# Reading a nanobody interface, one swap at a time

The target is an antitoxin Xre/MbcA/ParS-like toxin-binding domain-containing protein from Pseudomonadota.

Target sequence: MTHAQLAQSKVVSGFVDSLQEPRTPYISPKRLSQALGVKVANLAQLTGVHRNTLRNPSSERLQGRMREMVKVISAATELTGDVDKAIYWYRNEPIADYGHRTAAELVAGGQVEAVLAFIRDLENGARG

Starting nanobody, numbered sequentially along the chain: QLQLVESGGGLVQPGGSLRLSCEASGFTVSTSIMGWYRQAPGKQRELVAFIILDGSTGYADSVKGRFTISRDNAKNTVYLQMNSLRPEDTAIYYCAKSESVLLVKKESGYKYWGKGTPVTVSS

Co-folded model of the target and the binder:
Amino acid sequence: MTHAQLAQSKVVSGFVDSLQEPRTPYISPKRLSQALGVKVANLAQLTGVHRNTLRNPSSERLQGRMREMVKVISAATELTGDVDKAIYWYRNEPIADYGHRTAAELVAGGQVEAVLAFIRDLENGARG
Amino acid sequence: QLQLVESGGGLVQPGGSLRLSCEASGFTVSTSIMGWYRQAPGKQRELVAFIILDGSTGYADSVKGRFTISRDNAKNTVYLQMNSLRPEDTAIYYCAKSESVLLVKKESGYKYWGKGTPVTVSS
């Protein structure tokens, strides 16, 4: 593992760690919403769960949806080297191949694997 | 038709300053991801600076604190202010438009390029 690869791994792992409460395997909805720049209530819309579910941060449905979001942002961060720019992309950049929807919209619609494939295709350098 | 036209290059002494301009047509710079690249003779083109839609920027380590990327949306123009110039900054400077913030640091992510403006830093 090169120094550059180790540094990228630390950026992504630092981001993931920042989303968990100390000594718990669970993603905090509050911390994730803060990282995304949204209110906690809006996280319900992004994950497709009812707002009531946000009262139980360990809910399997909520945690599974949040893990999908974090997986996409982490994959983007490996390209940008900068979590804030990956989150900007996730929330704001239209993807022409998907009707100008953002990664956030696609993930909310259940198309996580399509977004991850898109990121892999960009990573492979316009292998045409 | 998308066009990028650089200007402002020239001959300058070490320690001097130059301001490069990149006038865009066929698209709006305020909603675009823009970068400056440079290529010295016999070397590969390298990223110098970029600016994305929200105005946040990034710089190559070799130019941090000396160069500033900015834009004037009314003139549809991107600038590179170059201060404290050194002989190693001698290059042809190119303005380019990126396809995605994910590819902002990768040359292959820039599809539209200007013809370049030469900068020579010499005594």

However plausible they look, the structures and binding effects here are computed, not measured.

## 1. V101F

The binder's V101, in CDR3, rests against target W89 and hydrogen-bonds through its backbone to target E93. How is predicted binding affected by V101F?

Negatively, so the starting design remains the incumbent, the best so far. No reliable bound arrangement emerges, perhaps because a phenyl ring needs more room than valine's site offers.

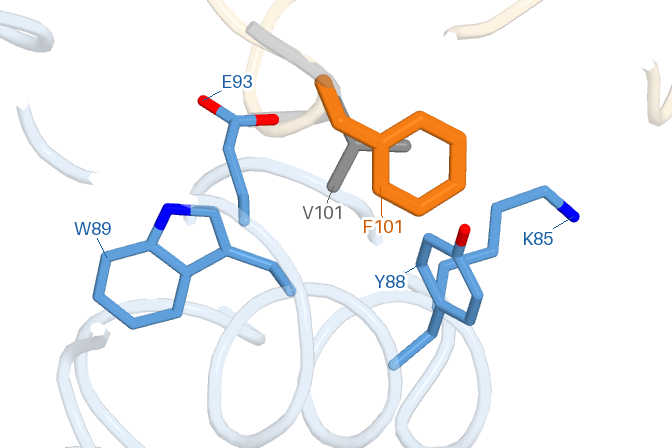
V101F, with the old side chain in gray, the new one in orange, and target K85, Y88, W89 and E93 in blue. Only one of the repeated predictions is pictured each time, with dashes for its possible hydrogen bonds; the discussion ignores those that don't recur across predictions.

## 2. I33R

In CDR1, the binder's I33 only grazes target E93. Can you tell whether I33R improves the modelled affinity?

No, modelled affinity drops. Arginine near glutamate suggests a salt bridge, but the design cannot be placed with confidence, and the faint original contact does not explain the loss.

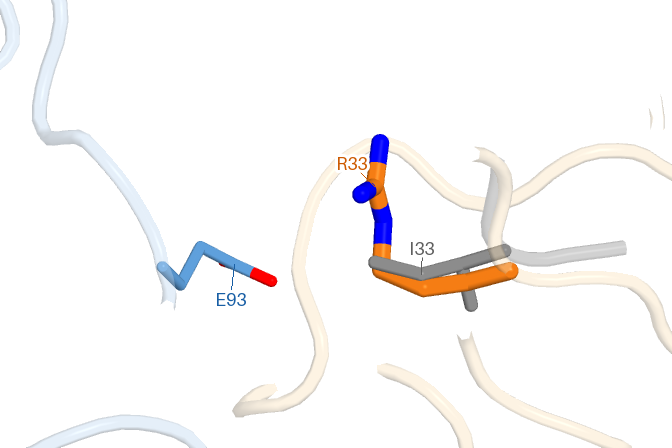
I33R, shown with target E93.

## 3. F50L

The binder's F50, in CDR2, lies against target K85. Does F50L strengthen predicted binding?

No, binding is expected to weaken, and the geometry of the complex becomes uncertain. A broad aromatic face may cover the hydrocarbon stretch of lysine better than leucine can.

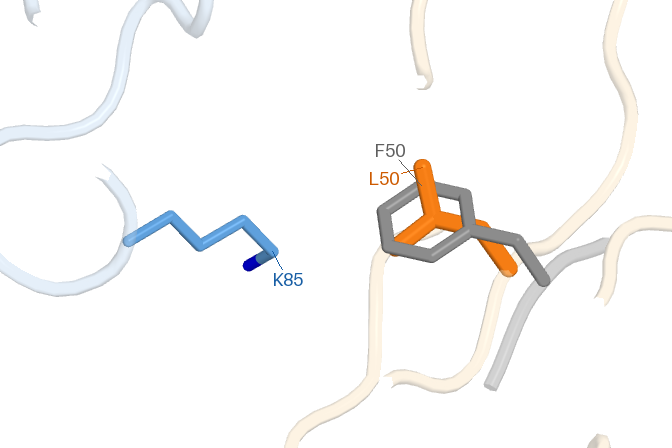
F50L, shown with target K85.

## 4. L103A

The binder's L103, in CDR3, meets target L122. Does L103A undermine what the incumbent is predicted to do well?

Yes, it undermines predicted binding, and no dependable placement is found. Alanine is probably too short to preserve the hydrophobic contact between the leucines.

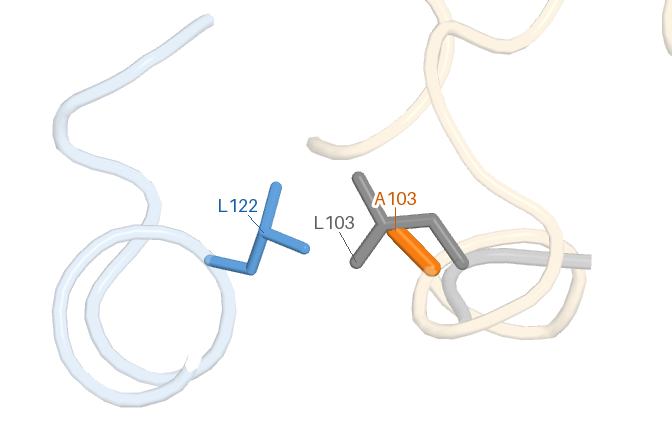
L103A, shown with target L122.

## 5. L53N

In CDR2, the binder's L53 leans on target Y88. Would you expect L53N to improve or spoil binding?

It improves predicted binding greatly, and this design becomes the incumbent. N53 still leans on Y88, so the contacts do not explain the gain. One possibility is that a small polar amide suits a partly exposed position better than leucine does.

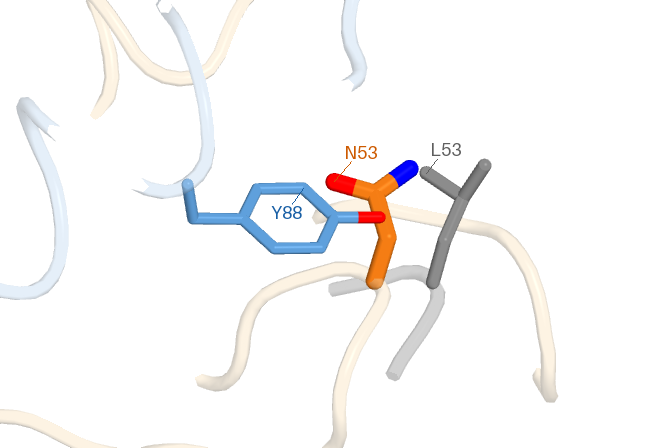
L53N, shown with target Y88.

## 6. L102H

The binder's L102, in CDR3, nestles among A76, L79, W89 and L122 on the target's helices. What does L102H do to computed binding?

It harms it badly, leaving no trustworthy model of the complex. These target residues form a hydrophobic pocket, where histidine's polar ring would likely give up water without finding good hydrogen-bond partners.

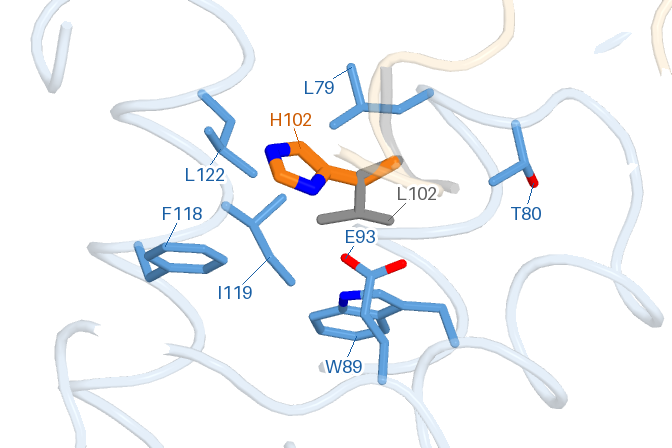
L102H laid onto the earlier design's pose, with target residues including L79, W89, F118 and L122.

## 7. L102I

The binder keeps L102, surrounded by target A76, L79, W89 and L122. Would you say L102I raises the predicted affinity?

No, predicted affinity holds steady, and the incumbent stays. I102 reaches the same residues, which suggests that the pocket accepts different branching if the side chain remains aliphatic and similar in size.

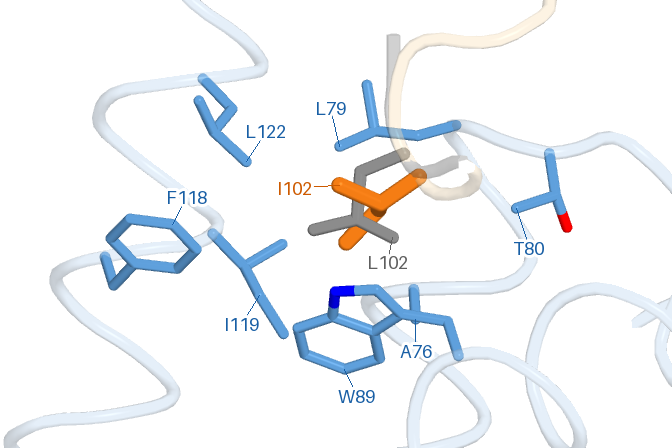
L102I, with target residues including A76, L79, W89 and L122.

## 8. V101W

In the incumbent, the binder's V101 touches target K85, Y88 and W89, and its backbone bonds to target E93. Does V101W strengthen binding in the prediction?

No, predicted binding gets far weaker, with no convincing fit to the target. Both phenylalanine and tryptophan lose here, so this site probably has room only for a compact side chain.

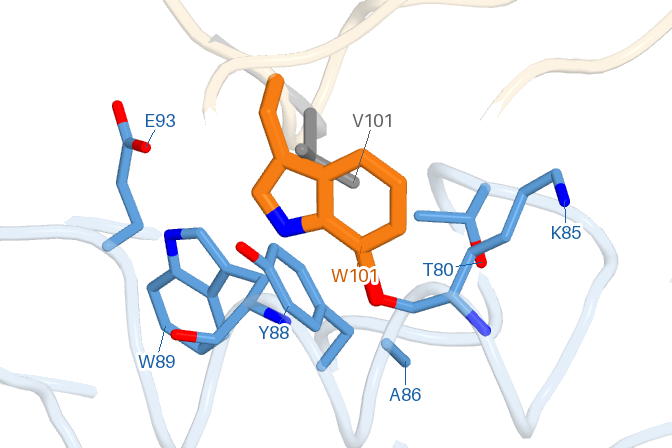
V101W, with target residues including K85, Y88, W89 and E93.

## 9. L102Y

Return to the binder's L102, in the pocket formed by target A76, L79, W89 and L122. Does L102Y undermine the incumbent's modelled binding?

Yes, severely, and where the binder sits becomes unclear. Tyrosine, like histidine, brings a rigid ring and a polar group, and either could be a poor match for a pocket that accepts leucine and isoleucine.

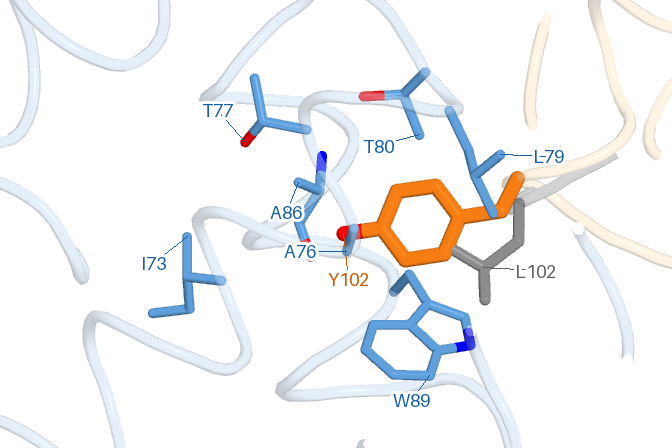
L102Y laid onto the earlier design's pose, with target residues including A76, L79, T80 and W89.

## 10. K106S

The binder's K106, in CDR3, hydrogen-bonds to the backbone of target E123. Does K106S tend to improve or spoil predicted binding?

It seems to do neither, so the swap is not kept. S106 loses that bond and merely brushes target A126, which implies that the bond contributes little.

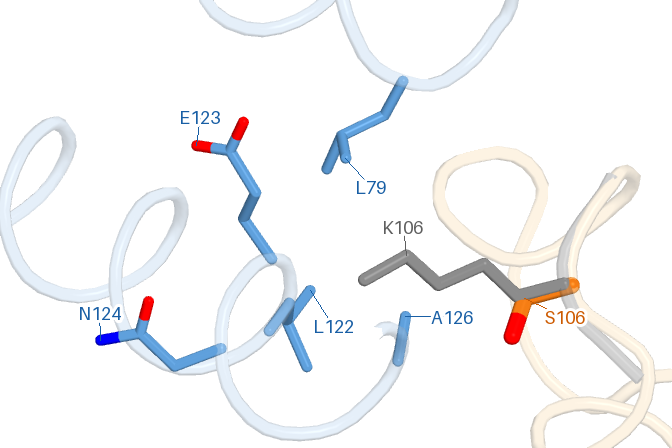
K106S, with target residues including L122, E123 and A126.

## 11. D54E

The binder's D54, in CDR2, sits against target Y88. How does predicted binding respond to D54E?

It hardly moves, and the incumbent keeps D54. E54 also touches Y88, while binder N53 gains a hydrogen bond to that tyrosine and binder I52 loses contact with target K85. These shifts may offset each other.

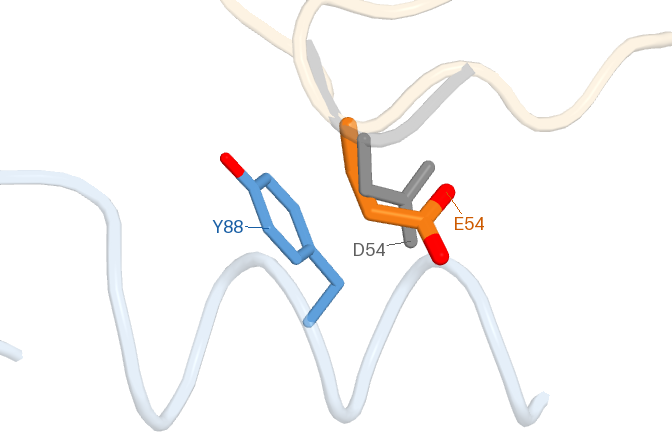
D54E, shown with target Y88.

## 12. I52V

The binder's I52, also in CDR2, presses against target K85 and Y88. Can you judge whether I52V improves the computed affinity?

No, computed affinity falls sharply. V52 makes no lasting contact with the target, and binder V101 loses touch with target Y88. Binder S108 now meets target A126 and bonds to its backbone, but that does not compensate. Isoleucine's extra carbon may help keep both loops seated around Y88.

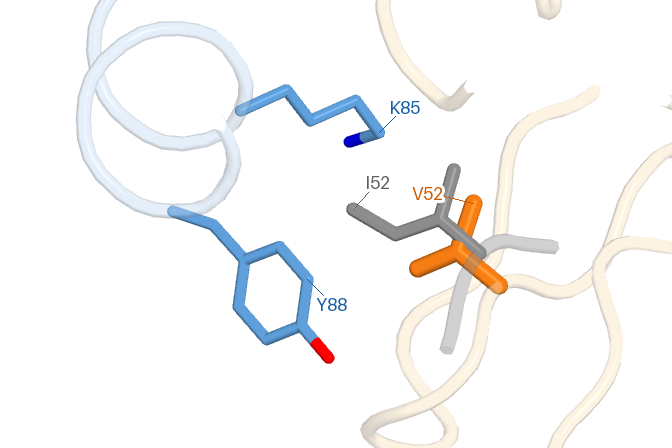
I52V, shown with target K85 and Y88.

## 13. K105R

The binder's K105, in CDR3, only skims target Q8, L79, T80 and G81. Is K105R expected to strengthen binding?

Yes, predicted binding strengthens, making L53N+K105R the incumbent. R105 lies against target T80 and hydrogen-bonds to its backbone. Because the charge is unchanged, the gain probably comes from arginine's reach and its flat guanidinium group.

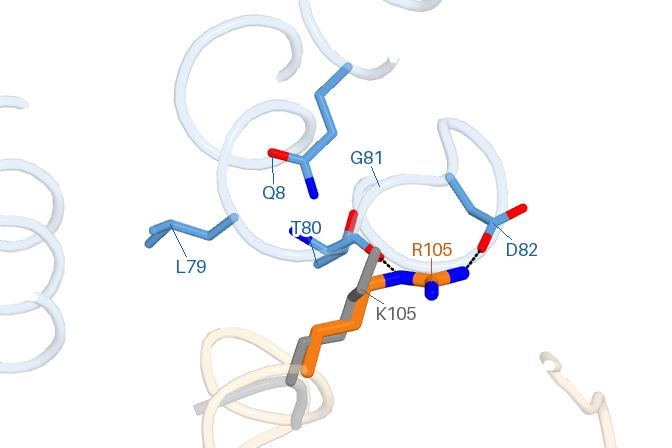
K105R, shown with target Q8, L79, T80, G81 and D82.

## 14. R105N

The binder's R105 now supplies both packing and a hydrogen bond at target T80. Does R105N undercut the incumbent's predicted hold on the target?

Yes, it weakens the predicted hold, so arginine stays. N105 bonds to the backbone of target L79 and T80, but the packing on T80 disappears, as does the contact between binder I52 and target K85. Hydrogen bonds alone apparently cannot replace the longer side chain's fit.

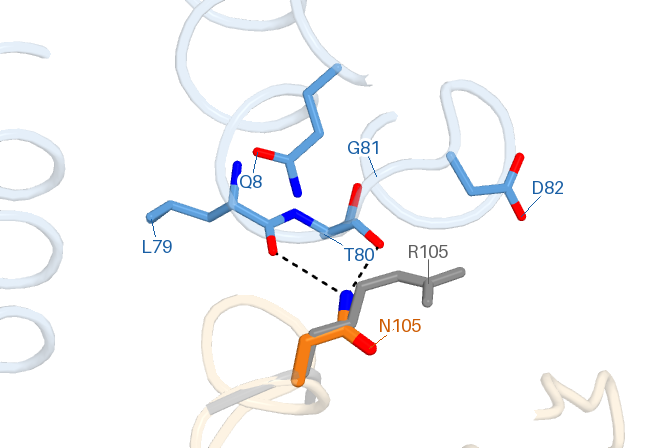
R105N, shown with target Q8, L79, T80, G81 and D82.

## 15. T57E

In CDR2, the backbone of binder T57 hydrogen-bonds to target K85. Is T57E likely to help or hurt binding?

It is predicted to do neither, and the incumbent stands. E57 makes the same backbone bond, which plausibly depends little on the side chain. Placing a negative charge near the lysine brings no evident benefit.

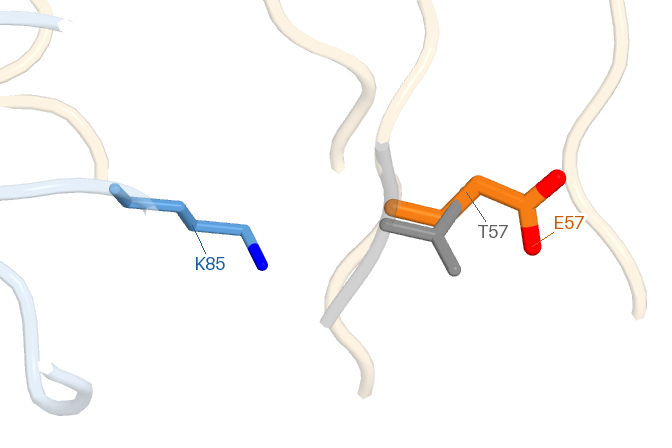
T57E, shown with target K85.

## 16. S56Y

The binder's S56, in CDR2, makes only glancing contact with target K85. How is modelled binding affected by S56Y?

Very negatively, so serine stays. The design has no well-defined bound position. Tyrosine may crowd the target or distort the loop, though the contacts do not settle the cause.

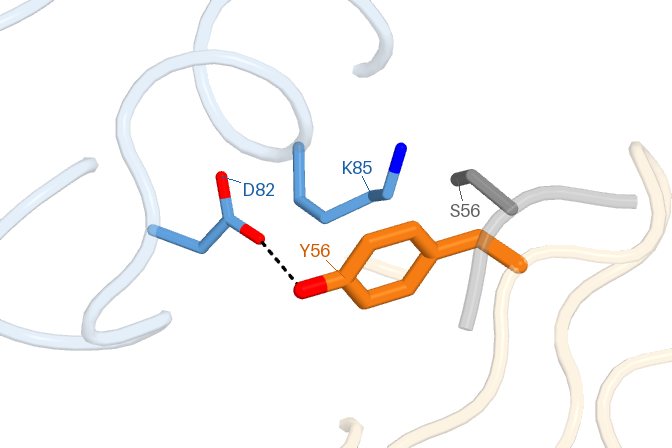
S56Y, shown with target D82 and K85.

## What this target wants from a binder

The best design overall is L53N+K105R, which is predicted to bind far better than the starting nanobody.

Its sequence: QLQLVESGGGLVQPGGSLRLSCEASGFTVSTSIMGWYRQAPGKQRELVAFIINDGSTGYADSVKGRFTISRDNAKNTVYLQMNSLRPEDTAIYYCAKSESVLLVRKESGYKYWGKGTPVTVSS

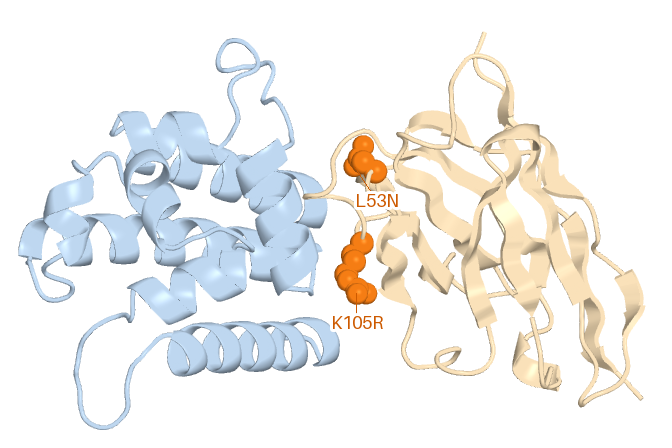
The whole final complex, with the target in pale blue, the binder in pale orange and the side chains changed by L53N+K105R as orange spheres.

The predictions favor a CDR3 that fits closely against the target's hydrophobic helical surface. That means a compact valine at binder position 101 against target W89, leucine or isoleucine at 102 in the pocket of target A76, L79, W89 and L122, and leucine at 103 against target L122. Alongside these, binder S100 and the V101 backbone hydrogen-bond to target E93, and arginine is preferred at 105, where it both packs and bonds at target T80.

In CDR2, the predictions favor F50 and I52 against the target's K85 and Y88 patch, with asparagine over leucine at 53. Binder positions 54, 57 and 106 tolerate the swaps tried, without gain. The changes to avoid, as modelled, are aromatic rings at 101 or 102, tyrosine at 56, arginine at 33, and smaller side chains at 50, 52, 103 or 105.